# Fitting an antibody to a HicA family toxin

A tryptophan sits on a strand of our target, just ahead of a loop carrying a proline and an arginine. Nearby helices add a mixture of charged and hydrophobic side chains. The protein is a HicA family toxin from a type II toxin-antitoxin system of the Parcubacteria group, and the binder is an antibody Fv.

Target sequence: MSSHNEIPDGITRDRFLRALKRLGWNISKIGGKGSHYMATWPRTKKSITIQYDFRKDVLRRIIKAMTTISGQTWDDVRHKY

Starting antibody: VH: QVQLVQSGGGVVQPGRSLKLSCLASGYTISSYWMNWVKQRPGRGLEWIGRILPDNGETHYNQDFKDRFTISRDKSKNTLYLQMNSLRPEDTAVYYCARYRILSLADWGQGTLVTVSS VL: DIQMTQSPSTLSASVGDRVTITCKASENIYELVSWYQQKPGKAPKLLIYGSDDLQTGVPSRFSGSGSGTDFTLTISSLQPDDFATYYCGQVYDLPYTFGQGTKVEVK

The predicted pose of the binder on its target:
């Protein structure tokens, strides 16, 4: 049985960020090198850093944090990606 | 195929307690927020609360928080709703539902609870 | 709490009609709205998720649209199986909330 929470290869940060905006996240740029972003859930003000180095293991950790904060999963992101 | 099979309802007197069950099959409940929803006869849908079975974290509609408790047993792939101090206005069908794809995507068949005064 | 105001409350229609049901959120909920169909004695059934995405197995005559606060469910050509009660629901913030329902009944 395959999980809809399995993250595929080839996910780009820019497209992921656009999906997060559609999912209700406020996206802001954090200054400095690497062009880091912060995704903030508006009602709780809780945030996740979206790093420049956008490897699959980083993305998996971001998705886990999203589930804790907003309840959203990779399946939700996939449908807006 | 995902299924949510509910049990535990019935007719009870005011002030009594009931524990409803929701058995999941076709997936492991640990990674999905699981919800309870109330529907009084001829009325709309009212969200009770949710649990993330992986860590047991719960969130409640304030209207239910004092009398209703959501729990789970991961080894049985089962979600529970403990209802205490039941009142006639608690007479309703109670649904369990799985959050997926920006929605309550999968629903149990519903469990009727009747609280007669 | 986010209020979901659904209209109309009741809609009389004939087979073949185009049916439009609207749902207004009390604040911006982006695209985090879903539409459900419920028939008497049955659980709600997901039709549309994420405002405009059709659930697997739902006929293509159903469609959804909207973003922000205003959302629409459309049935392009009503069929006998479509007489039911319809609910919108939001999953942006807790508590999750639903519209009060629209009963689509035979004219």
């Amino acid at each position: 049985m395959s999980s809809h929470n399995e993250i595929p290869d080839g996910i780009t940060r820019d497209r992921f960020l656009r999906a997060l905006k559609r999912l209700g996240w406020n996206i802001s740029k954090i200054g400095g090198k690497g062009s880091h972003y912060m995704a903030t859930w508006p009602r709780t003000k809780k945030s996740i850093t979206i790093q420049y180095d956008f490897r699959k293991d980083v993305l998996r950790r971001i998705i886990k944090a999203m589930t804790t904060i907003s309840g959203q999963t990779w399946d939700d992101v996939r449908h807006k990606y | 195929q995902v299924q949510l099979v509910q049990s535990g309802g019935g007719v009870v007197q005011p002030g009594r307690s009931l524990k409803l069950s929701c058995l999941a099959s076709g997936y492991t409940i640990s990674s999905y927020w699981m919800n309870w929803v109330k529907q009084r006869p001829g009325r709309g849908l009212e969200w009770i609360g949710r649990i993330l079975p992986d860590n047991g974290e719960t969130h409640y509609n304030q209207d239910f928080k004092d009398r209703f408790t959501i729990s789970r047993d991961k080894s049985k792939n089962t979600l529970y709703l403990q209802m205490n101090s039941l009142r006639p206005e608690d007479t309703a069908v109670y649904y369990c539902a799985r959050y997926r794809i920006l929605s309550l995507a999968d629903w149990g068949q519903g469990t009727l609870v009747t609280v007669s005064s | 709490d986010i209020q979901m105001t659904q209209s109309p409350s009741t809609l009389s229609a004939s087979v073949g009609d185009r049916v439009t049901i609207t749902c207004k959120a009390s604040e911006n909920i982006y695209e985090l709205v879903s539409w459900y169909q419920q028939k008497p004695g049955k659980a709600p059934k997901l039709l549309i998720y994420g405002s405009d995405d059709l659930q697997t197995g739902v006929p293509s005559r159903f469609s959804g649209s909207g973003s922000g606060t205003d959302f629409t469910l459309t049935i392009s050509s009503l069929q006998p199986d479509d007489f039911a009660t319809y609910y919108c629901g939001q999953v942006y913030d807790l508590p999750y909330t639903f519209g009060q329902g629209t009963k689509v009944e035979v004219k």

Every structure and outcome here is a computer model's prediction, with no laboratory measurement behind it. Residues are numbered sequentially along each chain. A script picks the replacements, and each mutant is built from and compared with the parent sequence, meaning the best design so far.

## Light-chain Leu32Gly

What happens when light-chain Leu32 becomes glycine? The mutant underperforms in silico. This CDR-L1 leucine rests against the target's Leu23, and without it no reliable binding pose emerges. Glycine has no side chain to offer, so the lost hydrophobic contact is a likely cause.

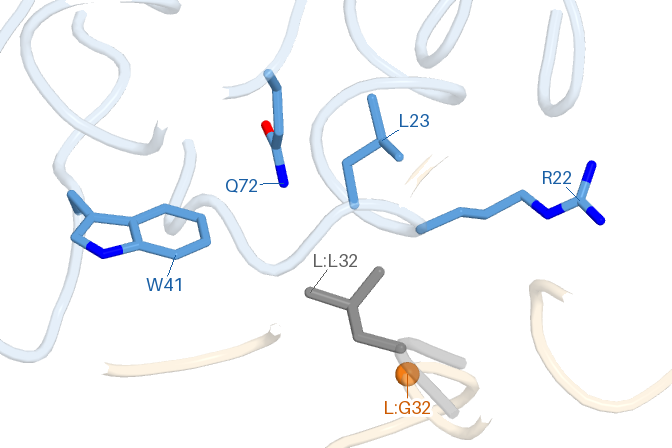
Light-chain Leu32Gly overlaid on the parent's pose, with the old residue gray, the new one orange, and target Arg22, Leu23, Trp41 and Gln72 blue. Only one of the repeated predictions is pictured each time, with dashes for its possible hydrogen bonds; the description keeps to bonds found in a majority of the models.

## Light-chain Tyr30Asp

Does aspartate suit light-chain position 30? With Tyr30Asp, the modelled interaction gets weaker. The CDR-L1 tyrosine lies over the target's Gly24, where the absence of a side chain lets a flat ring approach the backbone. A short, charged aspartate probably cannot cover that surface, and the mutant's placement is uncertain.

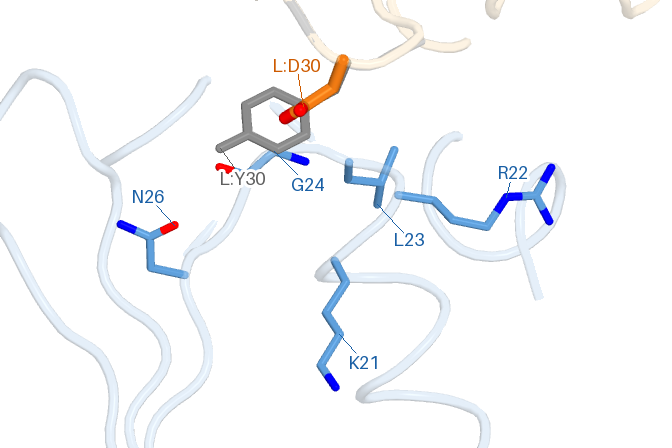
Light-chain Tyr30Asp overlaid on the parent's pose, near target Arg22, Leu23 and Gly24.

## Heavy-chain Leu102Phe

How does heavy-chain Leu102Phe fare? It underperforms in silico. In CDR-H3, the leucine nestles among the target's Leu23, Asp76 and Lys80, while its backbone hydrogen-bonds to Asp76. Phenylalanine yields no dependable pose. It is also hydrophobic, so its larger, rigid shape may be the problem.

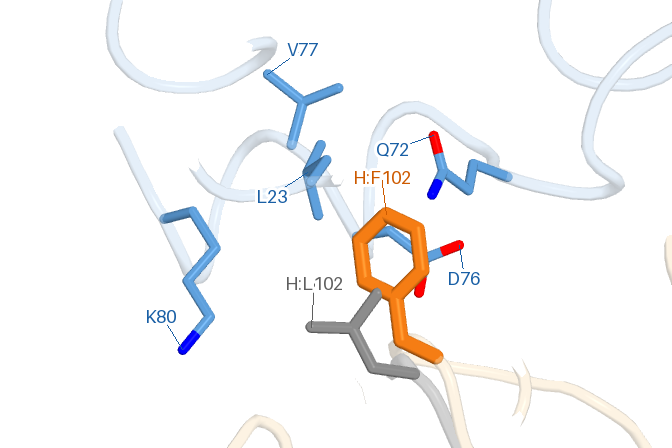
Heavy-chain Leu102Phe overlaid on the parent's pose, with target Leu23, Asp76 and Lys80.

## Heavy-chain Tyr27Arg

What does heavy-chain Tyr27Arg do? The modelled interaction is essentially unchanged. The CDR-H1 tyrosine only grazes the target's Met1, whereas arginine leans against His4. Trading contacts along this N-terminal stretch seems to matter little, and the parent keeps tyrosine.

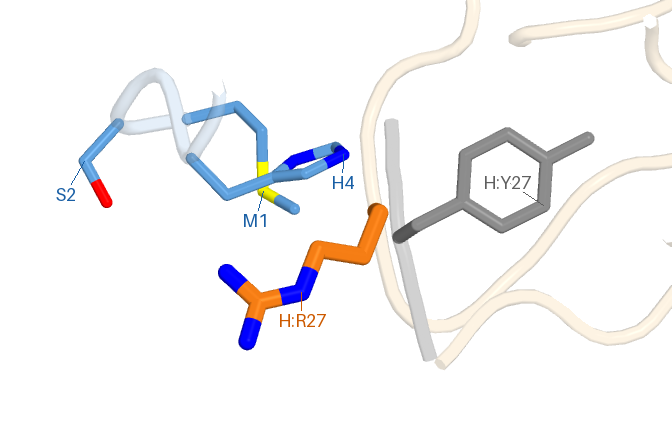
Heavy-chain Tyr27Arg beside target Met1, Ser2 and His4.

## Light-chain Glu27Trp and Tyr49Phe

What comes of pairing light-chain Glu27Trp with Tyr49Phe? The mutant outperforms in silico and becomes the parent sequence. In CDR-L1, a salt bridge to the target's Arg43 gives way to a glancing tryptophan contact. At framework position 49, phenylalanine stays against the target's His79 but lacks the hydroxyl that hydrogen-bonded to it. These losses do not explain the gain, and neither replacement can be credited alone.

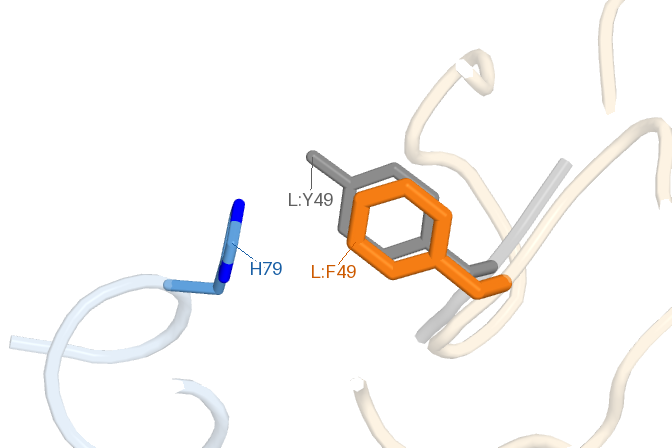
Light-chain Tyr49Phe next to target His79.

## Heavy-chain Tyr99Arg

And if heavy-chain Tyr99 becomes arginine? The modelled interaction gets stronger, and Arg99 is carried forward. The CDR-H3 tyrosine touches the target's Gly71 and Asp76, hydrogen-bonding to the latter. Arginine makes a salt bridge with Asp76, hydrogen-bonds to the Gly71 backbone and lies along Gly71 and Gln72. A long, positive side chain seems well matched to this acidic spot.

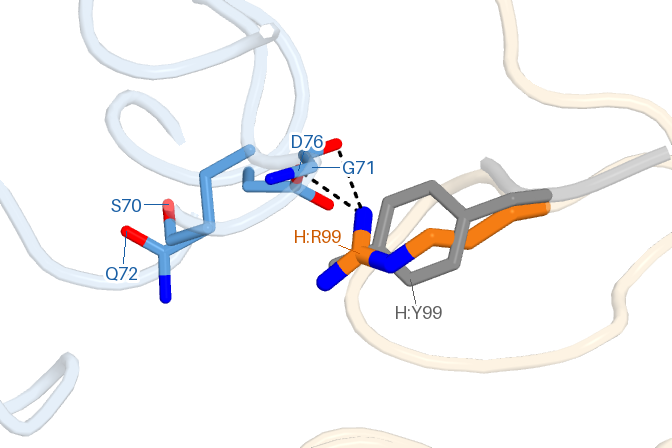
Heavy-chain Tyr99Arg with target Gly71, Gln72 and Asp76.

## Heavy-chain Arg99Ala

How does alanine compare at the same position? Heavy-chain Arg99Ala underperforms in silico by a wide margin. A methyl group cannot reproduce arginine's links to the target's Gly71, Gln72 and Asp76, and the model settles on no clear pose. Tyrosine and arginine both reach Asp76, suggesting that length and a polar tip matter here.

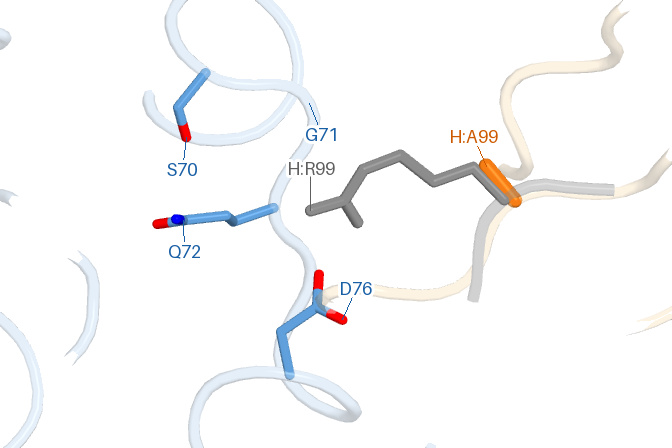
Heavy-chain Arg99Ala overlaid on the parent's pose, with target Gly71, Gln72 and Asp76.

## Light-chain Tyr92Ser

What follows from light-chain Tyr92Ser? The modelled interaction weakens. The CDR-L3 ring sits against the target's Trp41 and Arg43, while serine merely brushes Trp41 and Ser70. The heavy chain gains hydrogen bonds to target Asn5 and Gly71 but loses contacts with Thr67 and a backbone hydrogen bond to Asp76. Serine probably leaves too much of the tryptophan and arginine uncovered.

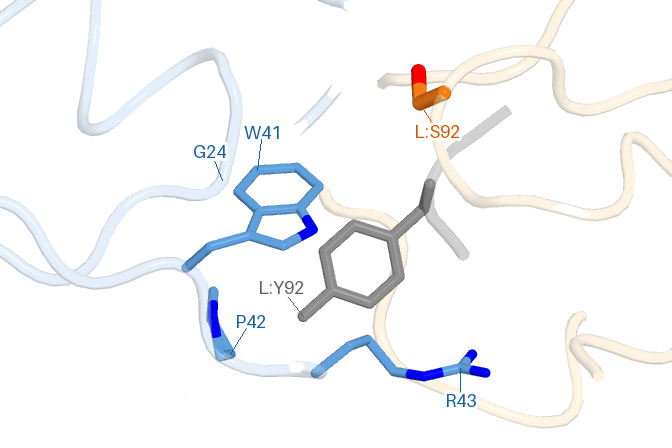
Light-chain Tyr92Ser near target Trp41, Pro42 and Arg43.

## Light-chain Tyr30Leu

Can leucine stand in for light-chain Tyr30? This mutant underperforms in silico. Leucine contacts the target's Arg22 instead of Gly24, and heavy-chain contacts rearrange around target Thr67, Gly71 and Asp76. With both a charged and an aliphatic replacement falling short, the ring's fit over Gly24 looks important.

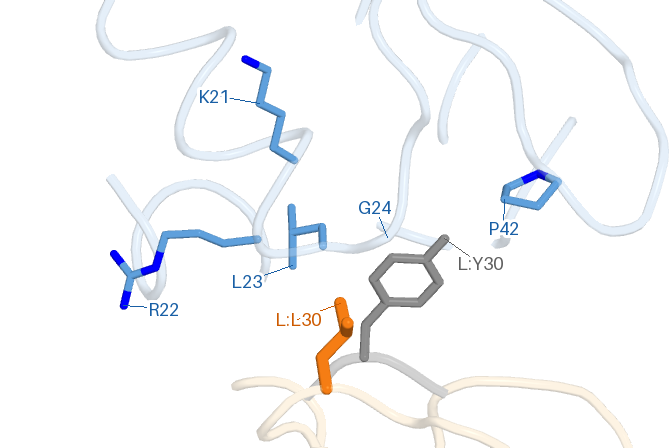
Light-chain Tyr30Leu with target Arg22, Leu23 and Gly24.

## Light-chain Asp93Tyr

What is the effect of light-chain Asp93Tyr? The modelled interaction gets much weaker. The CDR-L3 aspartate forms a salt bridge with the target's Arg43, which tyrosine trades for packing against Trp41 and Arg43. The antibody shifts, and heavy-chain Arg100 loses its salt bridge to target Asp75. That wider disturbance may account for the large drop.

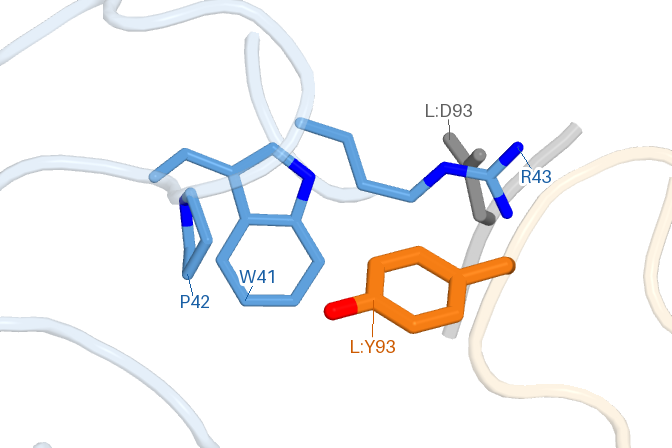
Light-chain Asp93Tyr beside target Trp41, Pro42 and Arg43.

## Heavy-chain Leu102Ile with light-chain Tyr92Trp and Asp93Pro

How do heavy-chain Leu102Ile and light-chain Tyr92Trp and Asp93Pro work together? They underperform badly in silico. The original residues contact the target around Leu23, Trp41 and Arg43, and the mutant has no trustworthy pose. Isoleucine branches closer to the backbone, tryptophan adds bulk, and proline removes a charge and constrains the loop. Any of these could be responsible.

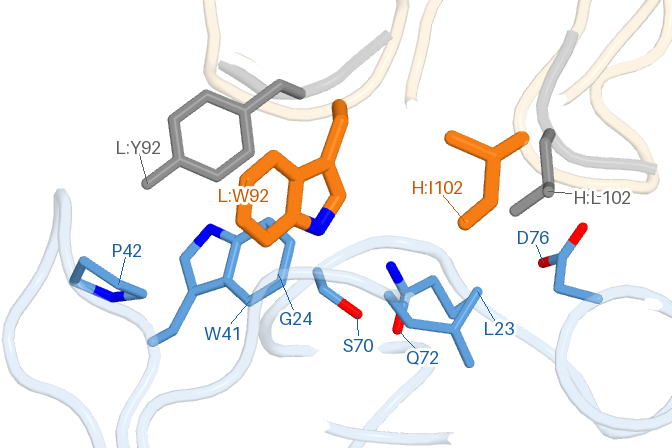
Light-chain Tyr92Trp and heavy-chain Leu102Ile overlaid on the parent's pose, with target Leu23, Gly24, Trp41 and Asp76.

## Light-chain Asp93Trp

What about tryptophan in place of light-chain Asp93? The mutant performs about the same in silico, so aspartate stays. Tryptophan gives up the salt bridge but lies against the target's Pro42 and Arg43, while light-chain Tyr92 leaves Arg43 for target Gly24. The new packing may offset the losses, which suggests that the missing charge alone does not explain the Asp93Tyr result.

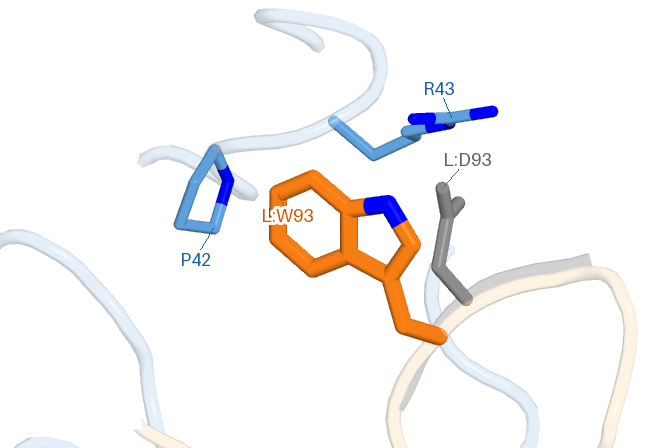
Light-chain Asp93Trp beside target Pro42 and Arg43.

## Heavy-chain Trp33Asn

Where does heavy-chain Trp33Asn lead? It outperforms in silico and joins the parent sequence. The CDR-H1 tryptophan hydrogen-bonds to the target's Thr67 backbone and presses on Gly71, which asparagine only skims. Heavy-chain Ser31, Pro53 and Arg100 pick up contacts with target Asn5, Thr67 and His4, respectively, while some links to Asp76 and Lys80 disappear. A smaller residue may let the heavy chain settle differently, though the contacts give no clear explanation.

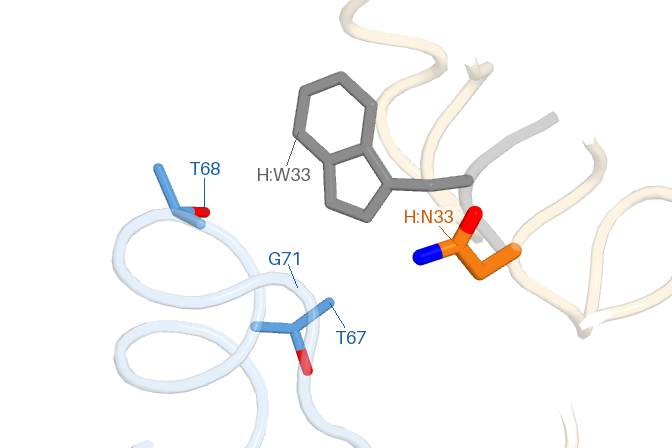
Heavy-chain Trp33Asn with target Thr67, Thr68 and Gly71.

## Heavy-chain Ser30Thr with light-chain Phe49Ala and Leu94Val

What happens when heavy-chain Ser30Thr accompanies light-chain Phe49Ala and Leu94Val? The modelled interaction strengthens, and all three are kept. Heavy-chain position 30 and light-chain position 94 make no consistent target contact before or after. Light-chain Phe49 by now only grazes the target's His79, as does alanine.

Elsewhere, heavy-chain Asn33 gains a hydrogen bond to the target's Gly71 backbone as Arg99 loses its own. Light-chain Ile2 and Glu31 gain packing against target Arg43 and Lys80, respectively. The benefit appears indirect and cannot be assigned to one replacement.

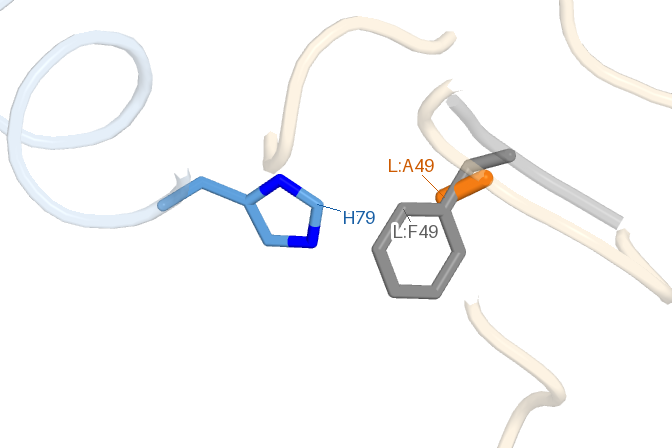
Light-chain Phe49Ala next to target His79.

## Heavy-chain Leu52Glu

How does glutamate do at heavy-chain position 52? With Leu52Glu, the modelled interaction becomes far weaker, and the parent keeps leucine. This CDR-H2 residue rests on the target's Thr67, and the mutant lacks a convincing pose. Pressing a charge against that neutral helical surface is probably costly.

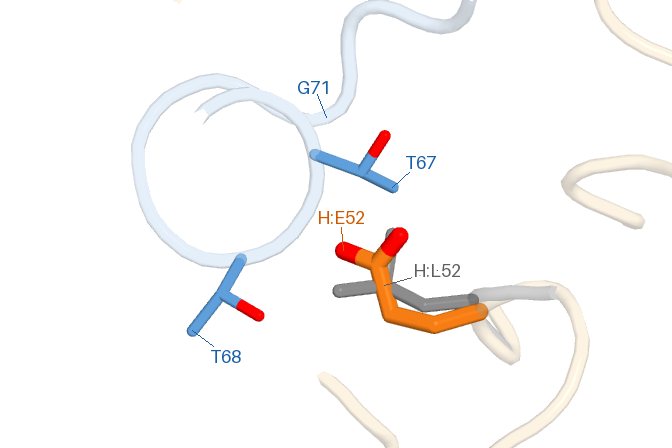
Heavy-chain Leu52Glu overlaid on the parent's pose, with target Thr67, Thr68 and Gly71.

## What this target wants

The best design carries heavy-chain Ser30Thr, Trp33Asn and Tyr99Arg, with light-chain Glu27Trp, Tyr49Ala and Leu94Val. It far outperforms the starting antibody in silico, and its interface is predicted with confidence.

Final antibody: VH: QVQLVQSGGGVVQPGRSLKLSCLASGYTITSYNMNWVKQRPGRGLEWIGRILPDNGETHYNQDFKDRFTISRDKSKNTLYLQMNSLRPEDTAVYYCARRRILSLADWGQGTLVTVSS VL: DIQMTQSPSTLSASVGDRVTITCKASWNIYELVSWYQQKPGKAPKLLIAGSDDLQTGVPSRFSGSGSGTDFTLTISSLQPDDFATYYCGQVYDVPYTFGQGTKVEVK

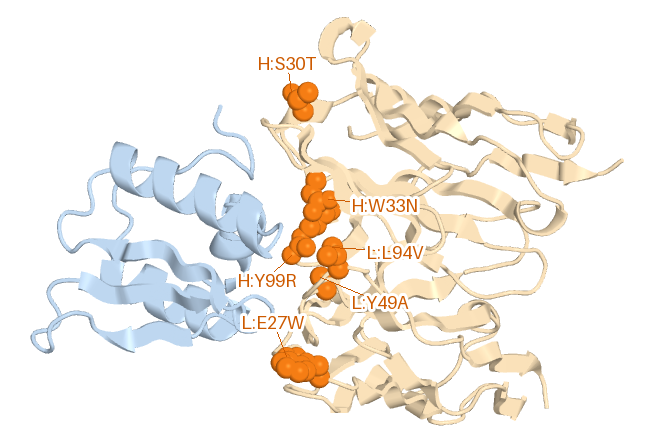
The whole final complex, with the target pale blue, the antibody pale orange, and side chains that differ from the start as orange spheres.

The predictions favor positive charge opposite the target's acidic helix residues, with heavy-chain Arg99 meeting Asp76 and Arg100 meeting Asp75. They favor leucines at heavy-chain 102 and light-chain 32 against target Leu23, and at heavy-chain 52 against target Thr67. At heavy-chain 33, the smaller, polar asparagine is preferred to tryptophan beside target Gly71.

On the light chain, the predictions favor tyrosine at 30 over target Gly24, and at 92 against target Trp41 and Arg43. Light-chain Glu31, never varied, pairs with target Arg22 and Lys80. Light-chain Asp93 pairs with target Arg43, although tryptophan does about as well there.

The changes to avoid, by these predictions, are shrinking light-chain Tyr30, Leu32 or Tyr92, cutting heavy-chain Arg99 back to alanine, and placing phenylalanine at heavy-chain 102, glutamate at heavy-chain 52 or tyrosine at light-chain 93.